A minibinder against a bacterial DUF2283 domain-containing protein

The binder covered a surface of strands and adjoining loops on its target, a bacterial DUF2283 domain-containing protein. This surface was rich in aspartate and glutamate, with threonines and hydrophobic side chains scattered among them. The binder, a 93-residue miniprotein, lay against it with its first two helices. All structures and binding outcomes here were predicted by computer, and none was measured.

Target sequence: MKVIYDRETDTLTVIFADTLVAESDEDKPGVILDYDMAGNLVSIEILDASRRVASPERIEYQVTLPTL

Starting binder sequence: MSLKEKQKALFKKQKVLQRQLIHGIKDRGASEFDILKVEALFRKARRNHMKGRYREYYNTLMEIAEELKGKVSLDLMKEVDELLEEIKEVLAQ

Modelled complex:
Amino acid sequence: MKVIYDRETDTLTVIFADTLVAESDEDKPGVILDYDMAGNLVSIEILDASRRVASPERIEYQVTLPTL
Amino acid sequence: MSLKEKQKALFKKQKVLQRQLIHGIKDRGASEFDILKVEALFRKARRNHMKGRYREYYNTLMEIAEELKGKVSLDLMKEVDELLEEIKEVLAQ
Repeated sequence: MKVIYDRETDTLTVIFADTLVAESDEDKPGVILDYDMAGNLVSIEILDASRRVASPERIEYQVTLPTL
Repeated sequence: MSLKEKQKALFKKQKVLQRQLIHGIKDRGASEFDILKVEALFRKARRNHMKGRYREYYNTLMEIAEELKGKVSLDLMKEVDELLEEIKEVLAQ
């Protein structure tokens, strides 16, 4: 999984798979969802990211453990 | 189809074509710098489209076409030129 914040365009991109895009959807302005031919989500692009997320240059990544 | 619907359809075609173009230049041994430059130009184009700057969207896609000249197959370059003509026709409306 690749996360890209482009400061010049204020764009945050999350890439789940480096595959071809067959479908692209922007039902919410400034949030673009890209899908492959099988219908899998392959990327998310957030435009004007500094106005939509709290800290586009900072990522916290946590993996939870199952409760025993 | 309304002007806004045509613009959305062409934006979707641009998103589809972008991934084909990035794969195309990678397959032909493009440098990481060239790939990053083209990806940055595509983000600039989409920002212009979101801001309603359709002329600037077109101009940025023209800039991308120049960057790709000689770096992708002739078939892919033809698809780029066709997309640009469709966008130009929408601008004339």

In the starting model, the binder's first helix ran from Phe11, against target Ile32, to His23 and Lys26, beside target Asp18. The second helix presented Arg43, Arg46, Arg47, Met50 and Lys51 to a region that included target Asp6, Glu45, Leu47 and Asp48. Each candidate carried one mutation and was compared with the working design, meaning the best design up to that point.

The first candidate, p.Val16Ala, produced far looser predicted binding than the starting design and was dropped. Binder Val16, on the first helix, had rested against target Val21. With alanine there, the binder could not be placed on the target with confidence, so no new contacts could be read. Alanine lacks valine's branching methyl groups, which suggested that this small hydrophobic contact helped to seat the helix.

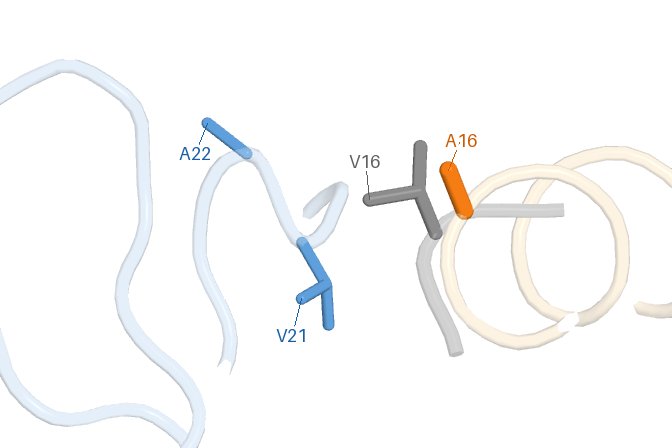
The p.Val16Ala site, with the old side chain in gray, the new one in orange, and target Val21 and Ala22 in blue. Throughout, dashed lines are the polar contacts of just the one model drawn; only those that persist from model to model count as bonds in the text.

For p.Arg46Ala, the predicted change in binding was an increase. Binder Arg46, on the second helix, had formed a salt bridge with target Glu45. Alanine gave this up and sat against target Leu47, while binder His49 gained a hydrogen bond to target Glu26. Since binder Lys15 also paired with target Glu45, the arginine may have been redundant, and removing its bulk may have let the helix settle better. This candidate became the working design.

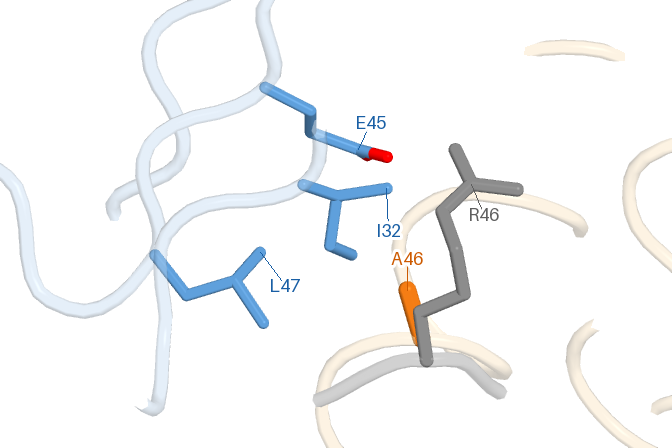
The p.Arg46Ala site with target Ile32, Glu45 and Leu47.

With p.Arg43Glu in place, predicted binding fell steeply. Binder Arg43, on the second helix, had lain across target Asp6, Thr9 and Thr11, forming a salt bridge with the aspartate. The glutamate version gave no reliable model of the complex. A likely reason was that reversing the charge turned attraction to target Asp6 into repulsion. The working design kept its arginine.

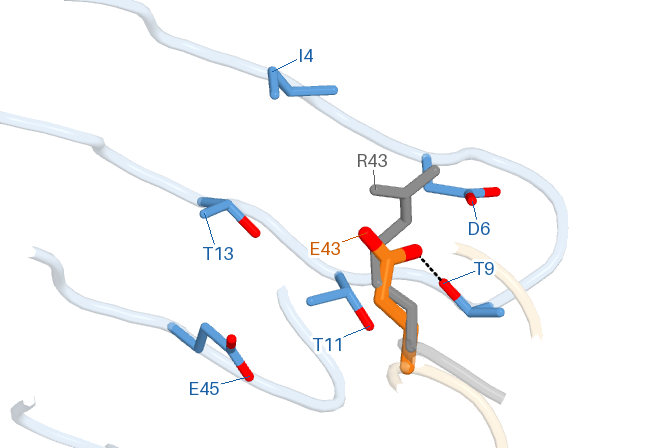
The p.Arg43Glu site with target residues including Asp6, Thr9 and Thr11.

The modeled complex suggested that p.Lys15Ala loosened binding relative to the working design. From the first helix, binder Lys15 had leaned on target Ser24 and formed salt bridges with target Asp34 and Glu45. Alanine only grazed the serine and had neither the reach nor the charge to engage the acids. Leaving them without this positive partner probably accounted for the loss, and the mutation was discarded.

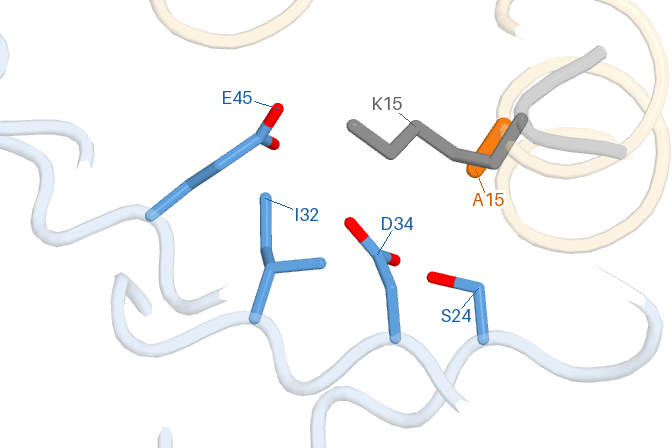
The p.Lys15Ala site with target Ser24, Ile32, Asp34 and Glu45.

The computed verdict on p.Arg43Ala was much worse binding. In place of the arginine's contacts with target Asp6, Thr9 and Thr11, there was no trustworthy binding arrangement at all, and the candidate was set aside. Alanine carries no charge, so repulsion alone could not explain the sensitivity of this position. The arginine itself appeared to supply something important.

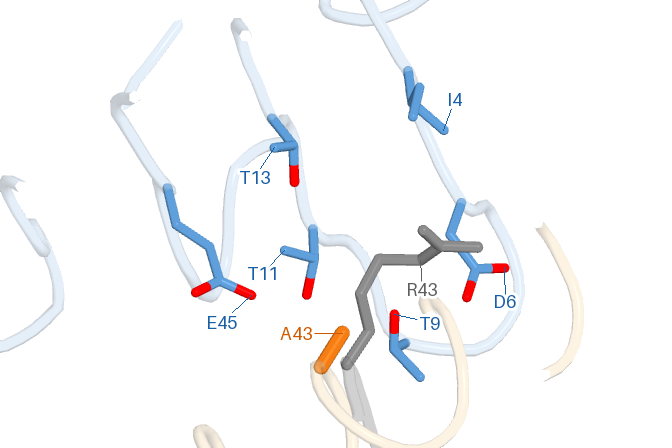
The p.Arg43Ala site with target residues including Asp6, Thr9 and Thr11.

The mutation p.Arg43Leu was expected to lower affinity for the target greatly. Leucine still lay against target Asp6, Thr9 and Thr11, as arginine had, but the salt bridge was gone. Touching the same neighbors was evidently not enough, perhaps because a purely hydrophobic side chain covered polar groups without replacing their hydrogen bonds to water. Binder Arg43 stayed.

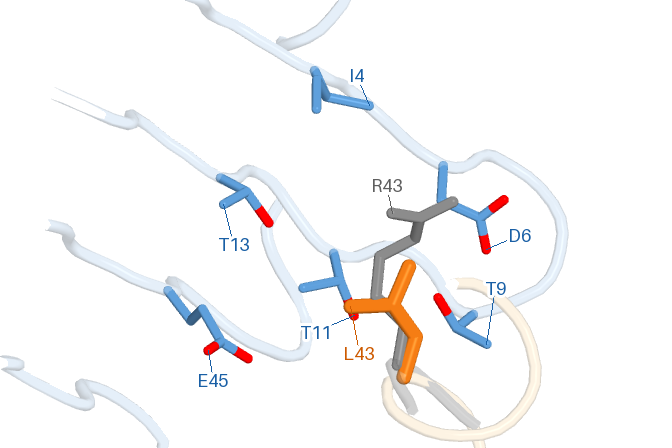
The p.Arg43Leu site with target residues including Asp6, Thr9 and Thr11.

Compared with the working design, p.Met50Tyr produced tighter predicted binding. Binder Met50, on the second helix, had contacted target Gly30, Leu47 and Asp48. Tyrosine kept those contacts, extended to target Pro29, and formed hydrogen bonds with target Asp48 and Arg52. A large side chain with a polar tip plausibly suited this spot, where hydrophobic surface bordered charged residues. The mutation joined p.Arg46Ala in the working design.

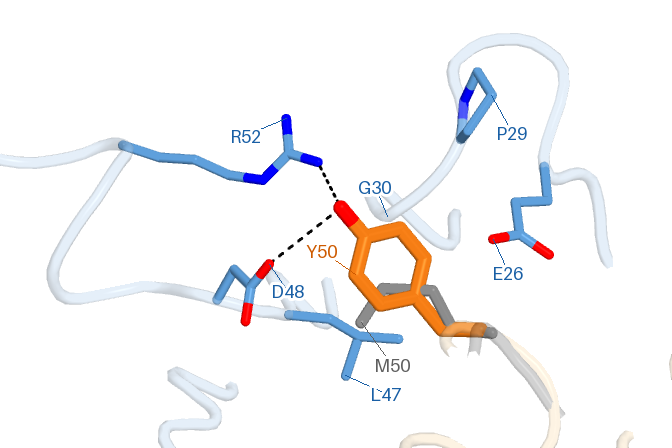
The p.Met50Tyr site with target Glu26, Pro29, Gly30, Leu47, Asp48 and Arg52.

For p.Lys12Tyr, essentially no change in binding was predicted. Binder Lys12, on the first helix, had paired with target Glu23 in the starting model but by now only brushed target Ser24. Tyrosine spread over target Ser24, Asp25 and Glu26 and hydrogen-bonded to the backbone of that glutamate, while binder Arg19 gained a hydrogen bond to target Ser43. The contacts did not explain why these additions brought no benefit. The lysine was retained.

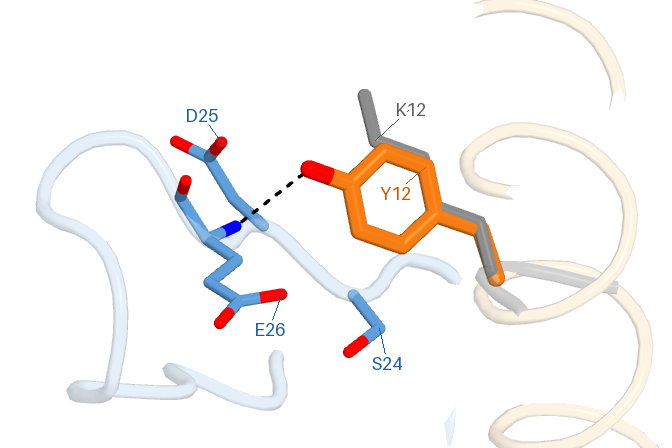
The p.Lys12Tyr site with target Ser24, Asp25 and Glu26.

With p.Arg43Tyr in place, predicted binding fell. In this working design, binder Arg43 had touched target Thr11 and formed its salt bridge with target Asp6. Tyrosine lay against target Asp6 and Thr9 without any charge pairing, and was not kept. The setback was smaller than those for glutamate, alanine and leucine, although the working design had changed in between. All four replacements lacked a positive charge, which pointed to the salt bridge as the feature that mattered.

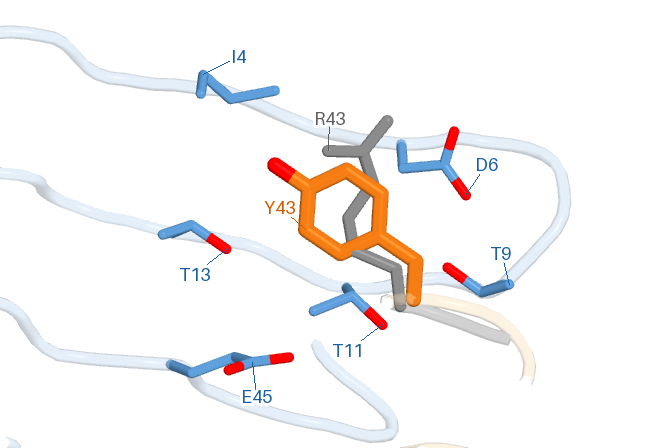
The p.Arg43Tyr site with target residues including Asp6, Thr9 and Thr11.

Modeling suggested that p.Lys15Arg tightened binding to the target. Arginine preserved the lysine's salt bridges with target Asp34 and Glu45 and its contact with target Ser24, and it also reached target Ile32. Its broad, flat guanidinium group can share hydrogen bonds between carboxylates while offering more surface for packing. Together with the alanine result, this implied that the site rewarded both charge and size. The working design now carried p.Lys15Arg/p.Arg46Ala/p.Met50Tyr.

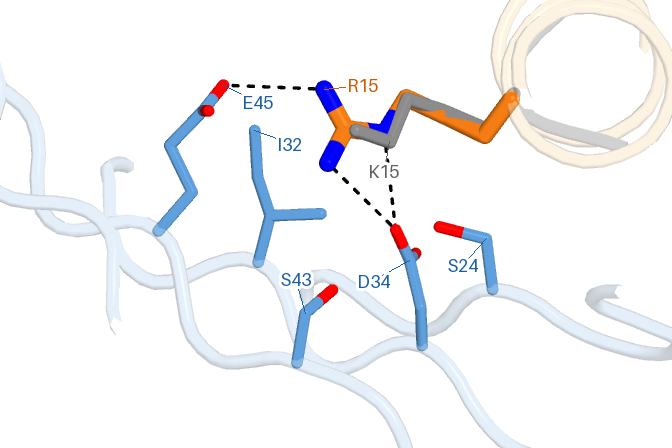
The p.Lys15Arg site with target Ser24, Ile32, Asp34, Ser43 and Glu45.

The computed verdict on p.His23Asn was no real difference in binding. Binder His23, late in the first helix, had hydrogen-bonded to target Asp18 and rested on target Thr19 and Leu20. Asparagine bonded to the backbone of that aspartate instead. Elsewhere, binder Val16 lost contact with target Ala22, and binder Arg19 lost its hydrogen bonds to the backbone of target Ala17 and Thr19. These interactions may have contributed little, or the new bond may have offset them. The histidine remained.

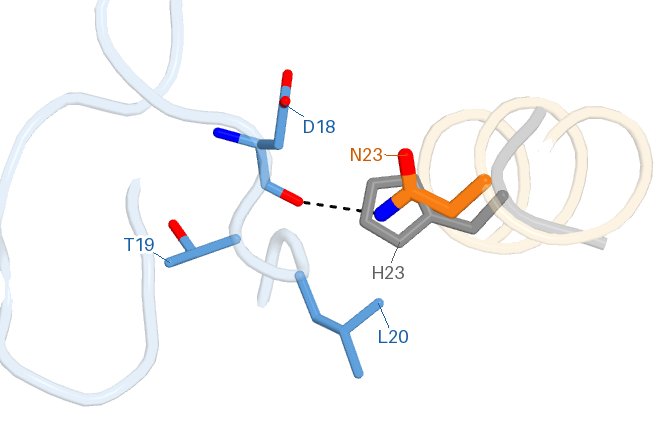
The p.His23Asn site with target Asp18, Thr19 and Leu20.

The mutation p.Gln20Phe was expected to leave affinity about where it was. Binder Gln20, on the first helix, had scarcely reached target Leu20. Phenylalanine made fuller contact with that leucine, and binder Arg19 gained a hydrogen bond to target Ser43. An aromatic ring is a reasonable partner for leucine, but this contact may have been too peripheral to count. It was not carried forward.

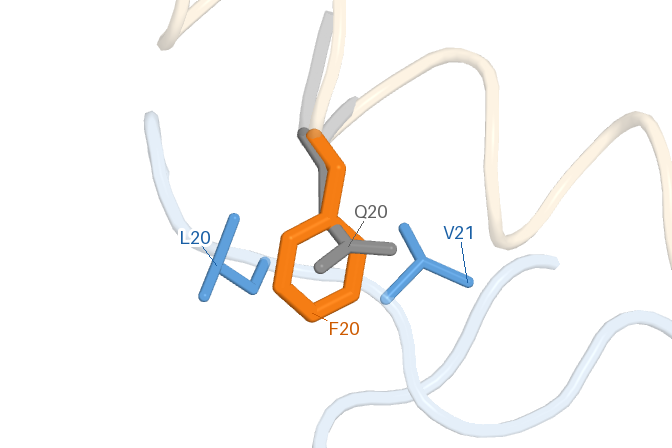
The p.Gln20Phe site with target Leu20 and Val21.

Set against the working design, p.Tyr50Arg produced roughly equivalent predicted binding. Binder Tyr50 had covered target Pro29, Gly30, Leu47 and Asp48 and hydrogen-bonded to target Arg52. Arginine kept only the leucine contact and brought its positive charge close to target Arg52, while binder His49 lost its bond to target Glu26. These contacts looked poorer and did not explain the level outcome. The result did caution against crediting tyrosine's earlier gain to its ring or its particular hydrogen bonds, since another large, polar-tipped side chain served about as well. Tyrosine stayed.

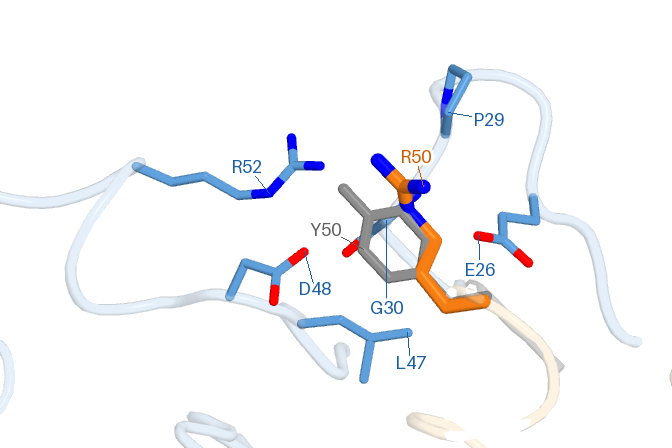
The p.Tyr50Arg site with target Glu26, Pro29, Gly30, Leu47, Asp48 and Arg52.

For p.Phe11Leu, the predicted change in binding was negligible. Binder Phe11, on the first helix, had sat against target Ile32, whereas the smaller leucine only skimmed target Glu26. The hydrogen bond from binder His49 to that glutamate also disappeared. Binder Arg15 contacted target Ile32 as well, which may have made the ring dispensable. The working design kept phenylalanine.

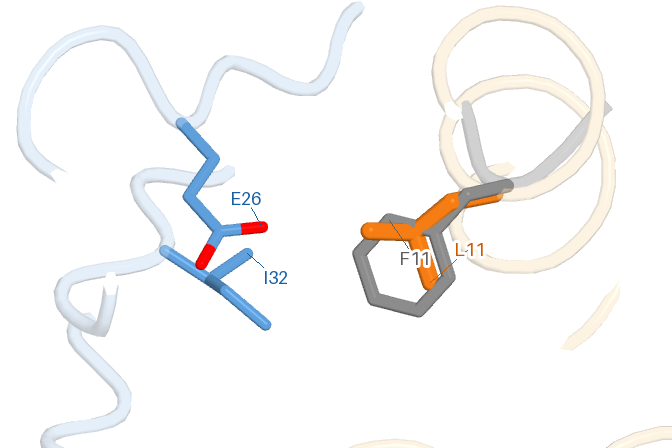
The p.Phe11Leu site with target Glu26 and Ile32.

With p.Lys44Asn in place, predicted binding stayed level. At this position on the binder's second helix, lysine and asparagine alike made only glancing contact with target Thr9, and the mutation was not adopted. The contrast with neighboring binder Arg43 was instructive: even against an acidic surface, a positive charge with no specific partner seemed to add little.

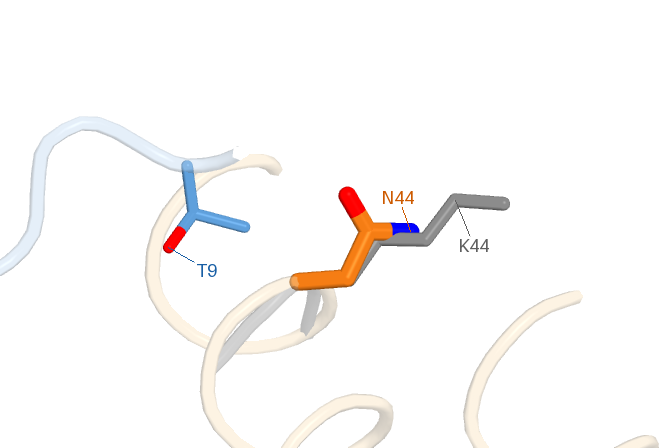
The p.Lys44Asn site with target Thr9.

The modeled complex indicated that p.Arg19Ser tightened binding. Binder Arg19, on the first helix, had stretched over target Leu20 and Val21 and hydrogen-bonded to the backbone of target Ala17 and Thr19. Serine instead touched target Val21 and bonded to its backbone. Contacts were lost between binder Lys12 and target Ser24, binder Val16 and target Val21, and binder His23 and target Thr19. A short side chain gives up less freedom on forming a hydrogen bond than a long, flexible one, which might have outweighed those losses, though the contacts alone did not settle it. The mutation entered the working design.

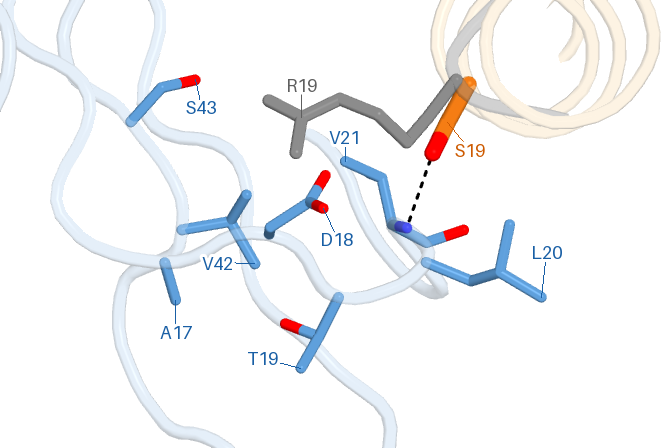
The p.Arg19Ser site with target residues including Ala17, Thr19, Leu20 and Val21.

The computed verdict on p.Lys8His was no appreciable difference in binding. Binder Lys8, early in the first helix, had only just reached target Glu26 and Asp27, and histidine made no lasting contact with the target. Binder Lys12 gained a salt bridge with target Asp25, while binder His49 lost its bond to target Glu26. The position probably lay too near the rim to matter much, and lysine was kept.

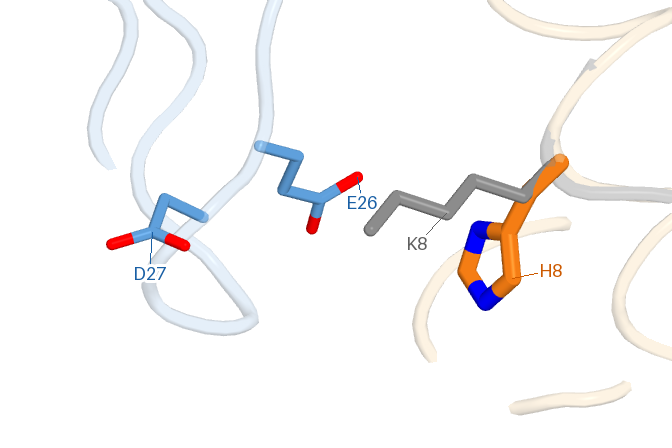
The p.Lys8His site with target Glu26 and Asp27.

The best design overall carried p.Lys15Arg/p.Arg19Ser/p.Arg46Ala/p.Met50Tyr. It was predicted to bind far better than the starting design, and its interface was modeled with confidence.

Final binder sequence: MSLKEKQKALFKKQRVLQSQLIHGIKDRGASEFDILKVEALFRKAARNHYKGRYREYYNTLMEIAEELKGKVSLDLMKEVDELLEEIKEVLAQ

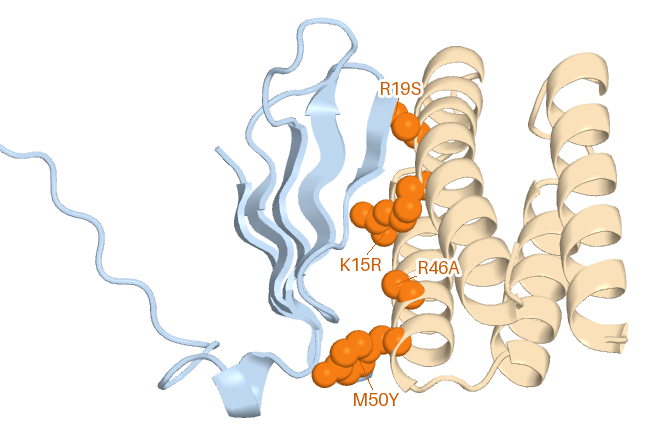
The whole final complex, with the target in pale blue, the binder in pale orange, and side chains that differ from the start as orange spheres.

The predictions favored a binder with positive charges placed against particular target acids. They preferred arginine at binder position 43, paired with target Asp6, and arginine at position 15, bridging target Asp34 and Glu45 while touching Ile32. At binder position 16 they preferred the hydrophobic bulk of valine, which ended up against target Ala22, to alanine. At position 50 they favored a large side chain with a polar end over target Leu47, with tyrosine and arginine faring about equally. Small residues did better than arginine in two places: serine at binder position 19, bonded to the backbone of target Val21, and alanine at position 46, beside target Leu47.

The changes to avoid, by these predictions, were replacing binder Arg43 with an acidic or neutral residue and cutting position 15 or 16 back to alanine. Binder positions 8, 11, 12, 20, 23 and 44 each tolerated the one substitution tried, without gain. Across this surface, predicted binding appeared to depend more on matching charge and size at a few positions than on adding contacts or positive charge in general.